# A nanobody against the helical surface of rubrerythrin

The surface of rubrerythrin covered by this nanobody is mostly helical, with aromatic and aliphatic side chains lying among charged and polar ones. The target comes from Bacteroidales, and its sequence may represent a single domain.

Target sequence: MTHLSVSEERRNGVSQRGKYREELLRSQQGELDAVLMYQRLAKVVKTDKEREAFLQLAKEEGRHASVFHAYTQKALKPKKTMARIMPILYCLLGKKRLYKMIAKGEYDAAVGYEHLIADFPEVESVKNDEKRHGDIVSGLL

Starting nanobody: QVQLVESGGGLVQAEGSLRLSCLVSGDISGSNVLGWYRQAPGKQREFVARITGDGNTLYADSVRGRFTISKDNSKKTLYLQMGSLQPEDTAVYYCRLFQDYIYWGQGTQVTVSS

Folding the sequences together gives this model.
Amino acid sequence: MTHLSVSEERRNGVSQRGKYREELLRSQQGELDAVLMYQRLAKVVKTDKEREAFLQLAKEEGRHASVFHAYTQKALKPKKTMARIMPILYCLLGKKRLYKMIAKGEYDAAVGYEHLIADFPEVESVKNDEKRHGDIVSGLL
Amino acid sequence: QVQLVESGGGLVQAEGSLRLSCLVSGDISGSNVLGWYRQAPGKQREFVARITGDGNTLYADSVRGRFTISKDNSKKTLYLQMGSLQPEDTAVYYCRLFQDYIYWGQGTQVTVSS
């Protein structure tokens, strides 16, 4: 009955050592930071349509953070960096360029989450939302 | 090094029940996420169920309502209660622990005859 294989145990462990936890923590942090970023954007934009859109996106990024938290089980604090620079970027870049950058970030996140779905199935809803978020932001232009 | 040992598999008739166990050599409370996956011959491994450290559960649609995942932190044991078993449930069932890494057991065979 006894089958000892150090290479089999190492193969199963090594291929997944630390990678997913670090990535899930970075994803959780990014979603939390995005909550503050979108809340801040909602305060500087000029129309109710834009404000309502960014407030809804902020809410959804909070839900996404909770999806990653289910696996990391670690409380993180949102970082204020993106939220603090966003009004400055709005003034310097203008709405058109800024929203394109934000939408690209959302689409890149969706692509980046794809490989997690096999092992973390609720990430699929996050990926689909990120794609939709990119469309929403692009549609404000 | 965390070790996972599954047991409780076997041969069972359709509509029958089995209870799988997975003994974990490390602590399973707190921030650990435990789950069950399965692999039928010639198919990719698929998700069955998982339970978070705080007790929240998620099930694959194919098993919802028939299977129940649970754990006993004091016994360091993850369970899968499988009811209303069908031949399509035939697979090797793997225990999985997510901590810093993903750790797998060696699996236990479940065979459901018609």
């Amino acid at each position: 009955m006894t089958h000892l294989s150090v290479s089999e145990e190492r193969r199963n462990g090594v291929s997944q050592r630390g990678k997913y936890r670090e990535e899930l923590l970075r994803s959780q942090q990014g979603e939390l930071d995005a909550v503050l970023m979108y809340q801040r954007l909602a305060k500087v934009v000029k129309t109710d349509k834009e404000r309502e859109a960014f407030l809804q996106l902020a809410k959804e990024e909070g839900r996404h953070a909770s999806v990653f938290h289910a696996y990391t089980q670690k409380a993180l604090k949102p970082k204020k960096t993106m939220a603090r620079i966003m009004p400055i970027l709005y003034c310097l870049l203008g709405k058109k360029r800024l929203y394109k950058m934000i939408a690209k970030g959302e689409y890149d996140a969706a692509v980046g989450y794809e490989h997690l779905i096999a092992d973390f199935p609720e990430v699929e809803s996050v990926k689909n939302d990120e794609k939709r978020h990119g469309d929403i932001v692009s549609g404000l232009l | 090094q965390v070790q996972l040992v599954e047991s409780g598999g076997g041969l069972v008739q359709a509509e029958g029940s089995l209870r799988l166990s997975c003994l974990v050599s490390g602590d399973i409370s707190g921030s650990n996420v435990l789950g069950w996956y399965r692999q039928a011959p010639g198919k990719q491994r698929e998700f069955v169920a998982r339970i978070t450290g705080d007790g929240n559960t998620l099930y694959a649609d194919s098993v919802r309502g028939r299977f129940t995942i649970s754990k006993d932190n004091s016994k360091k044991t993850l369970y899968l209660q499988m009811g209303s078993l069908q031949p399509e449930d035939t697979a090797v069932y793997y225990c999985r622990l997510f901590q810093d890494y993903i750790y797998w057991g060696q699996g236990t065979q479940v065979t459901v005859s018609s």

All structures and outcomes here came from prediction, and no affinity was measured. Numbering runs sequentially along each chain rather than by an antibody scheme, and residues belong to the binder unless marked as the target's.

In the starting model, the binding loops CDR1 and CDR2 lay against target A70, Y71 and Q73, with CDR2 also reaching target E122. CDR3 covered the region around target Y20 and F120, while framework residues met target D119 and P121. Each variant was made from the running best, initially this design, and compared with it.

## CDR3 and the edge of CDR1

The CDR3 swap D100L reduced predicted binding. D100 had only grazed target G18 and R21, and the leucine variant could not be placed reliably on the target. Even a loosely held carboxylate can complement a nearby arginine, so the loss of charge may have mattered.

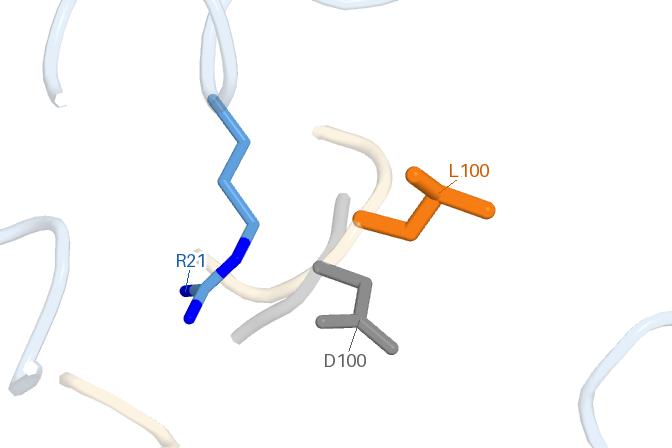
D100L is shown beside target R21, with the old side chain in gray, the new one in orange and the target in blue. The close-ups each come from a single predicted structure, whose polar contacts are dashed; a bond that most other predictions lack is treated as absent in the text.

G30Y/S31Y/Q99L ranked lower than the starting design. In CDR1, S31 had rested against target Q73 and G30 had brushed it, while Q99 in CDR3 had skimmed target R21. No dependable complex emerged. Two tyrosines may have crowded CDR1, but their effect could not be separated from that of the leucine.

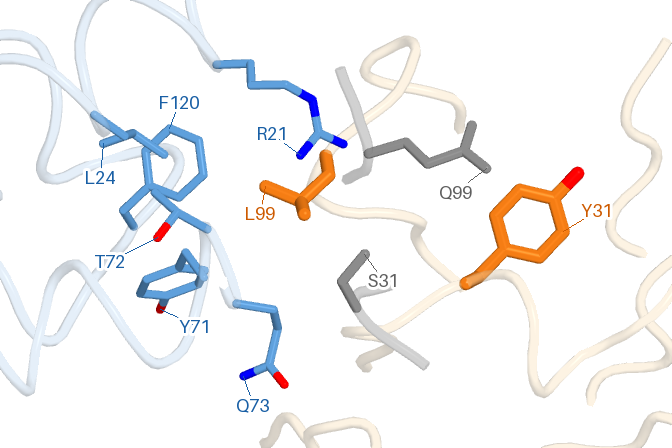
Q99L and S31Y are shown with target R21, Y71, Q73 and their neighbors.

F98L, in CDR3, was predicted to be damaging. The phenylalanine had nestled among target Y20, R21, L24, Y71 and F120, and with leucine the binding geometry became uncertain. Since leucine is also hydrophobic, this largely aromatic patch probably favored the size and flat face of a ring.

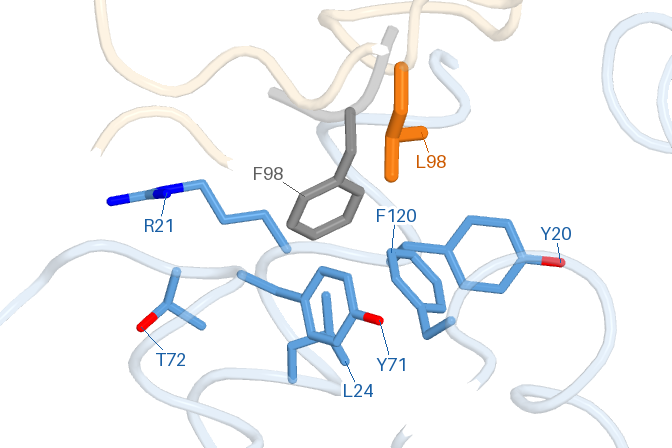
F98L is shown among target Y20, R21, L24, Y71 and F120.

With Y101H, predicted binding was essentially unchanged. The CDR3 tyrosine had touched target Q16 and G18, whereas histidine lay against target V14, Q16 and R17. One polar ring apparently substituted for another by finding comparable contacts. The swap was not kept.

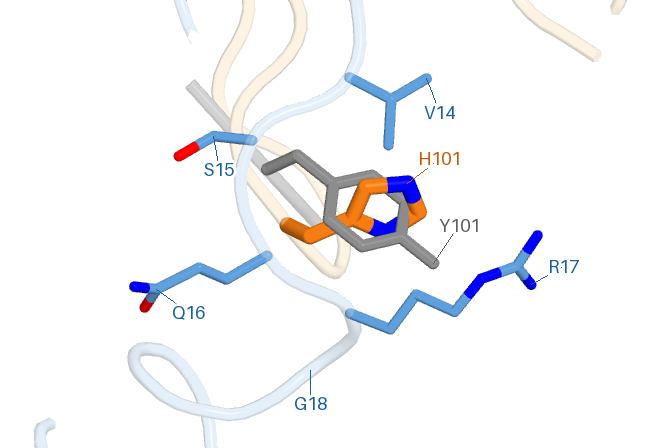
Y101H is shown beside target residues V14 through G18.

L58F/D100E/I102V ranked lower. L58 in CDR2 had leaned on target E122, and in CDR3, I102 had covered target Y20 and D119 while D100 lay near target G18 and R21. Each swap preserved the general chemistry of its position, yet together they left no credible arrangement from which to identify a cause.

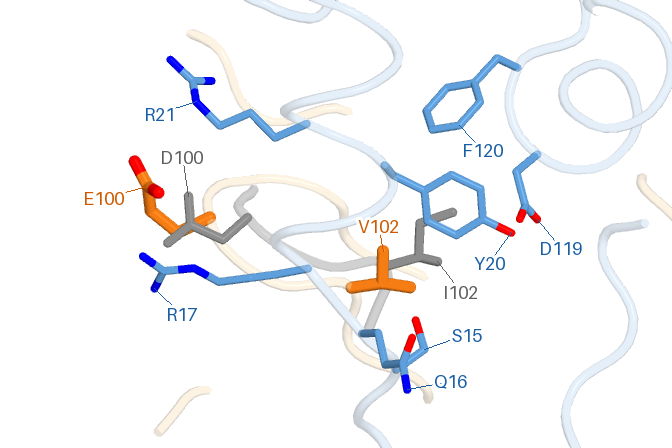
I102V and D100E are shown with target Y20, R21, D119 and nearby residues.

## CDR2 and its polar neighbors

Predicted binding fell with G53K. This CDR2 glycine had made only glancing contact with target Q73, and the lysine variant found no well-defined position. A long, charged side chain may have been difficult to accommodate there, and the starting design remained the running best.

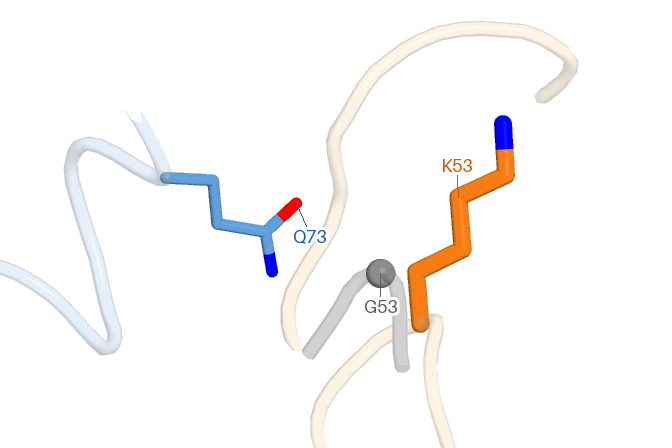
G53K is shown next to target Q73.

G53S/L58N improved predicted binding and became the running best. S53 formed a hydrogen bond to target Q73, which glycine had scarcely reached, and T52 also came against that glutamine. N58 kept the contact that leucine had made with target E122 and added a hydrogen bond. Small polar groups plausibly suited these polar partners, although neither swap was tested alone.

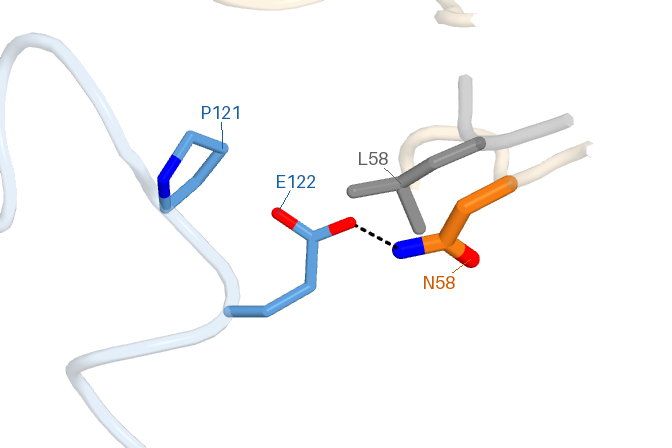
L58N is shown with target P121 and E122.

S31A/N58L/I102V ranked far below the new running best. Alanine removed the hydroxyl from S31, which had been hydrogen bonded to the backbone of target Q73, and leucine removed the amide facing target E122. Valine shortened the side chain lying on target Y20 and D119. These losses may have added up, but the modelled complex was too uncertain to confirm it.

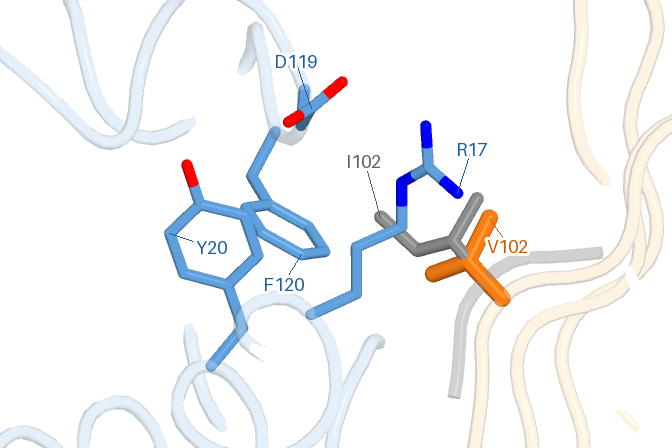
I102V is shown near target Y20, D119 and F120, with the variant laid onto the earlier design's pose.

## Around target Y71 and D119

V33F/R96K/I102P improved predicted binding greatly, and all three swaps were carried forward. In CDR1, F33 reached target A70 as well as the Y71 that valine had touched. In CDR3, K96 gave up arginine's salt bridge to target D119 but kept the hydrogen bond to its backbone, and it also met target Y71 through packing and a hydrogen bond. P102 retained isoleucine's contacts with target Y20 and D119 and added target F120.

The whole binder also shifted. N32 gained hydrogen bonds to the backbone of target Y71 and T72 and a contact with target Q73. Meanwhile, S31 left target Q73, F47 left target P121, and Y37 lost its hydrogen bond to the backbone of target D119. A larger ring and a stiffer CDR3 may have seated the binder better on the aromatic patch, but the gain belonged to the combination.

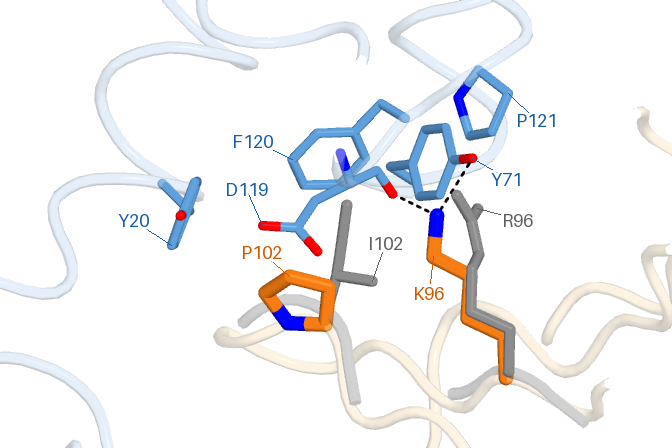
I102P and R96K are shown with target Y20, Y71, D119 and F120, with the old binder laid onto the new pose.

F33I/Y101G was predicted to be severely damaging. In the running best, F33 had covered target A70 and Y71, and Y101 had settled against target Y20. Without these rings, the binder had no reliable placement. Lost packing surface was a likely cause, and glycine may also have loosened CDR3.

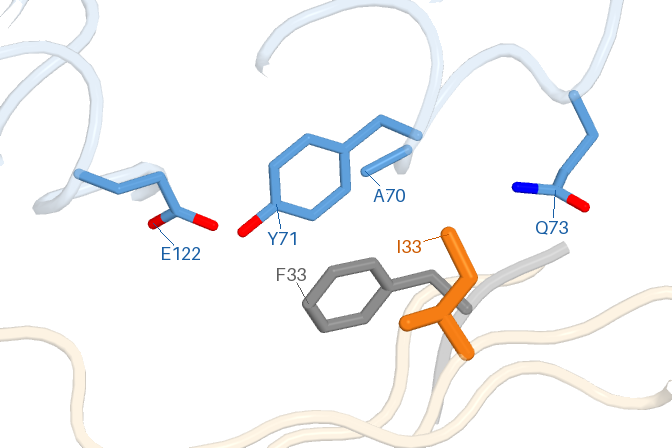
F33I is shown with target A70, Y71, Q73 and E122.

The CDR3 swap Q99Y was predicted to be tolerated, with no clear gain, and was not retained. Tyrosine, like glutamine before it, made only marginal contact with target R21. The added aromatic surface apparently found little to lie against.

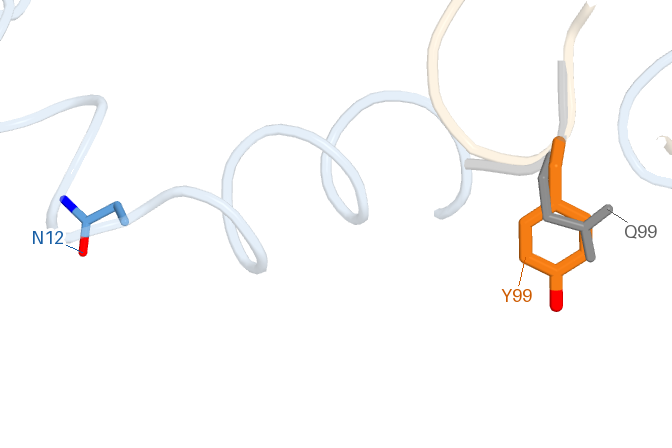
Q99Y is shown with target N12.

N32Y/F33W/T52M ranked far lower. N32 had been hydrogen bonded to the backbone of target Y71 and T72, F33 had lain on target A70 and Y71, and T52 in CDR2 had touched target A70 and Q73. Enlarging all three residues may have overfilled this region, although no trustworthy model was obtained to show a clash.

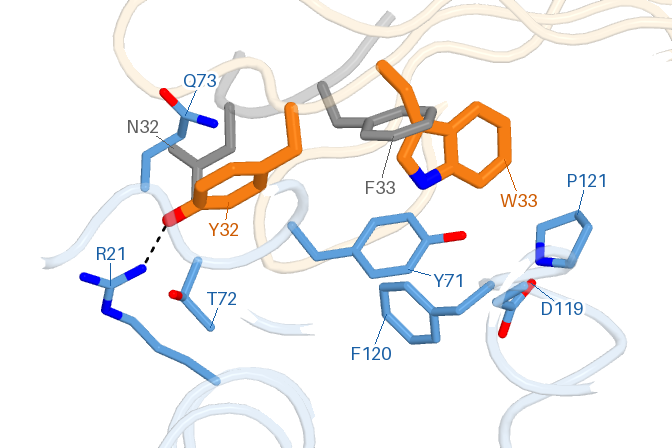
N32Y and F33W are shown with target residues including Y71, T72, Q73 and D119.

## The loops facing target Q73 and R21

S53V left predicted binding about the same, so serine stayed. Valine replaced the hydrogen bond to target Q73 with simple packing, and the backbone of D54 lost its own hydrogen bond to that residue. The serine hydroxyl therefore seemed dispensable at this stage, perhaps because the new packing compensated for it.

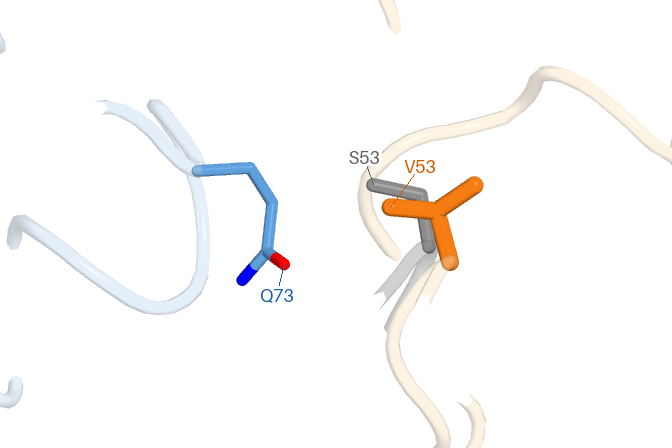
S53V is shown beside target Q73.

A large drop in predicted binding followed F33M/Q99L. The ring against target A70 and Y71 became a flexible chain, and the glutamine at the fringe of target R21 became nonpolar. The resulting complex was poorly defined. Because position 99 had accepted tyrosine, loss of F33 was a plausible cause, but Q99L had also appeared in an earlier lower-ranking variant and could not be cleared.

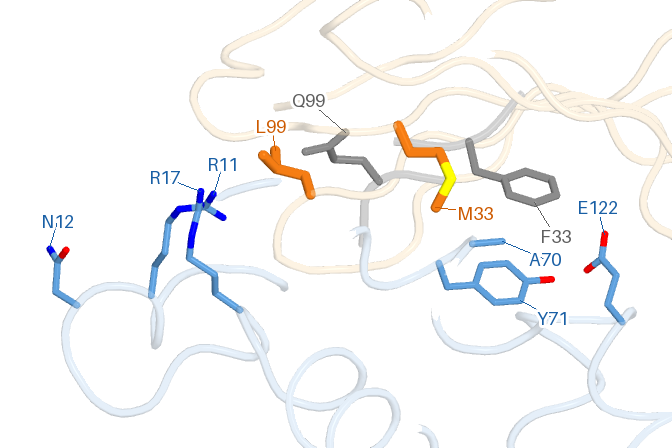
F33M and Q99L are shown with target residues including N12, R17, A70 and Y71.

S53D/F98H/Y103I sharply reduced predicted binding. S53 had been hydrogen bonded to target Q73, and F98 had sat among target Y20, L24, Y71 and F120, whereas Y103 in CDR3 had no consistent partner. The new contacts could not be established. A smaller, more polar ring at position 98 probably fitted poorly, in keeping with F98L, though the other swaps may have contributed.

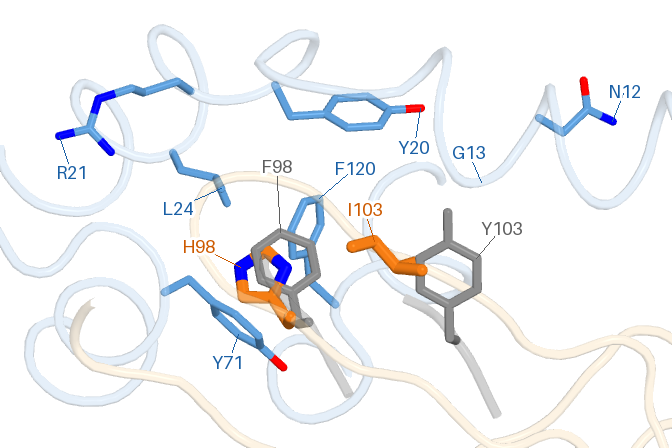
F98H and Y103I are shown with target residues including Y20, L24, Y71 and F120.

T52Y ranked higher and became the running best. Threonine had touched target A70 and Q73, and tyrosine kept the latter contact while forming a hydrogen bond to the backbone of target A70. Elsewhere, framework Q44 and R45 met target E124 and P121, respectively, and R50 regained a salt bridge to target E122 seen in the starting model.

In exchange, N32 lost its contacts with target T72 and Q73, and F33 no longer reached target A70. The gain could be assigned to this single CDR2 swap, but it probably reflected adjustments across the interface as well as tyrosine's longer reach.

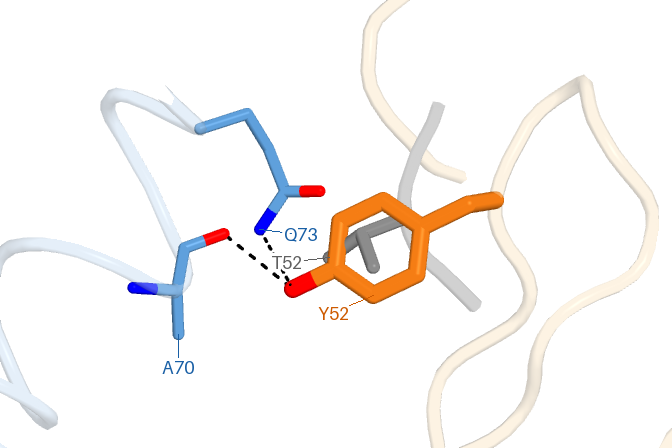
T52Y is shown with target A70 and Q73.

D100E/P102I was predicted to be highly damaging. By this stage, D100 lay against target R21 in a salt bridge, and P102 rested on target Y20, D119 and F120. The variant gave no convincing binding mode. Glutamate kept the charge but lengthened the side chain, while isoleucine removed proline's backbone constraint, so either could have disturbed the fit of CDR3.

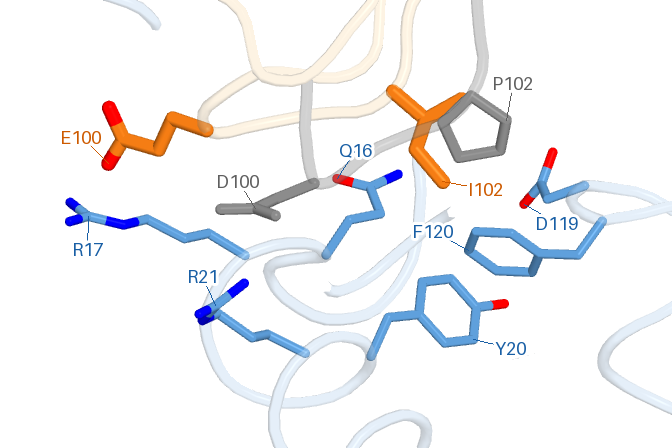
P102I and D100E are shown with target Y20, R21, D119, F120 and their neighbors.

K96R/D100S ranked far below the running best. K96 had made hydrogen bonds to target Y71 and the backbone of target D119, and D100 had paired with target R21. Serine could not supply that salt bridge, and the bulkier arginine may no longer have suited the shifted binder. With the complex unresolved, the two effects could not be distinguished.

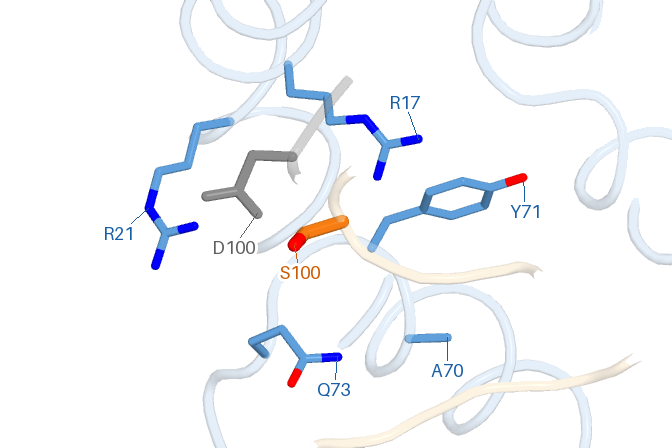
D100S is shown with target residues including R17 and R21.

## The interface as a whole

The best design overall was the T52Y variant, which carried V33F/T52Y/G53S/L58N/R96K/I102P. It ranked far higher than the starting nanobody, and its interface was predicted with confidence.

Final nanobody: QVQLVESGGGLVQAEGSLRLSCLVSGDISGSNFLGWYRQAPGKQREFVARIYSDGNTNYADSVRGRFTISKDNSKKTLYLQMGSLQPEDTAVYYCKLFQDYPYWGQGTQVTVSS

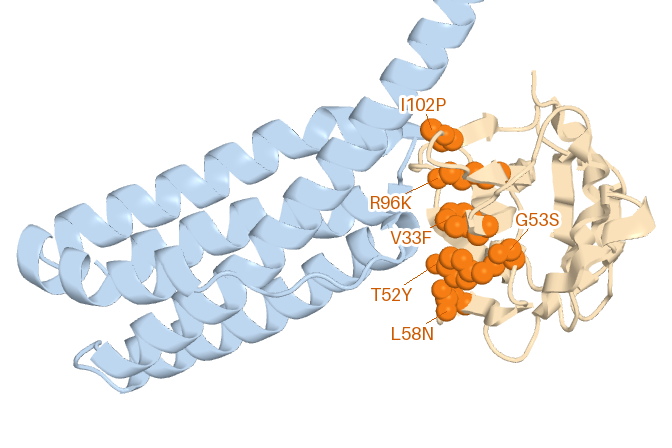
The whole final complex is shown with the target in pale blue, the binder in pale orange and the side chains that differ from the start as orange spheres.

The predictions favored a binder that covered the target's aromatic residues with rings: F33 on target Y71, F98 on target Y71 and F120, and Y101 and P102 on target Y20. Polar contacts accompanied this packing. N32 and Y52 formed hydrogen bonds to the target backbone, K96 linked target Y71 and D119, and R50 and D100 offered opposite charges to target E122 and R21. The framework also took part, with Y37, Q44, R45, F47 and W104 covering the stretch from target D119 to E124.

Small, uncharged residues were acceptable at position 53, and asparagine at position 58 was favored together with S53, although neither appeared among the final contacts. Tyrosine at position 99 and histidine at position 101 were tolerated where tested, without benefit.

The clearest swaps to avoid, each predicted to be damaging alone, were leucine at position 98 or 100 and lysine at position 53. Combined swaps argued less directly against replacing F33, enlarging several CDR1 residues at once, or reverting K96 or P102. Overall, the predictions favored phenylalanine at positions 33 and 98, tyrosine at 52, lysine at 96, aspartate at 100 and proline at 102.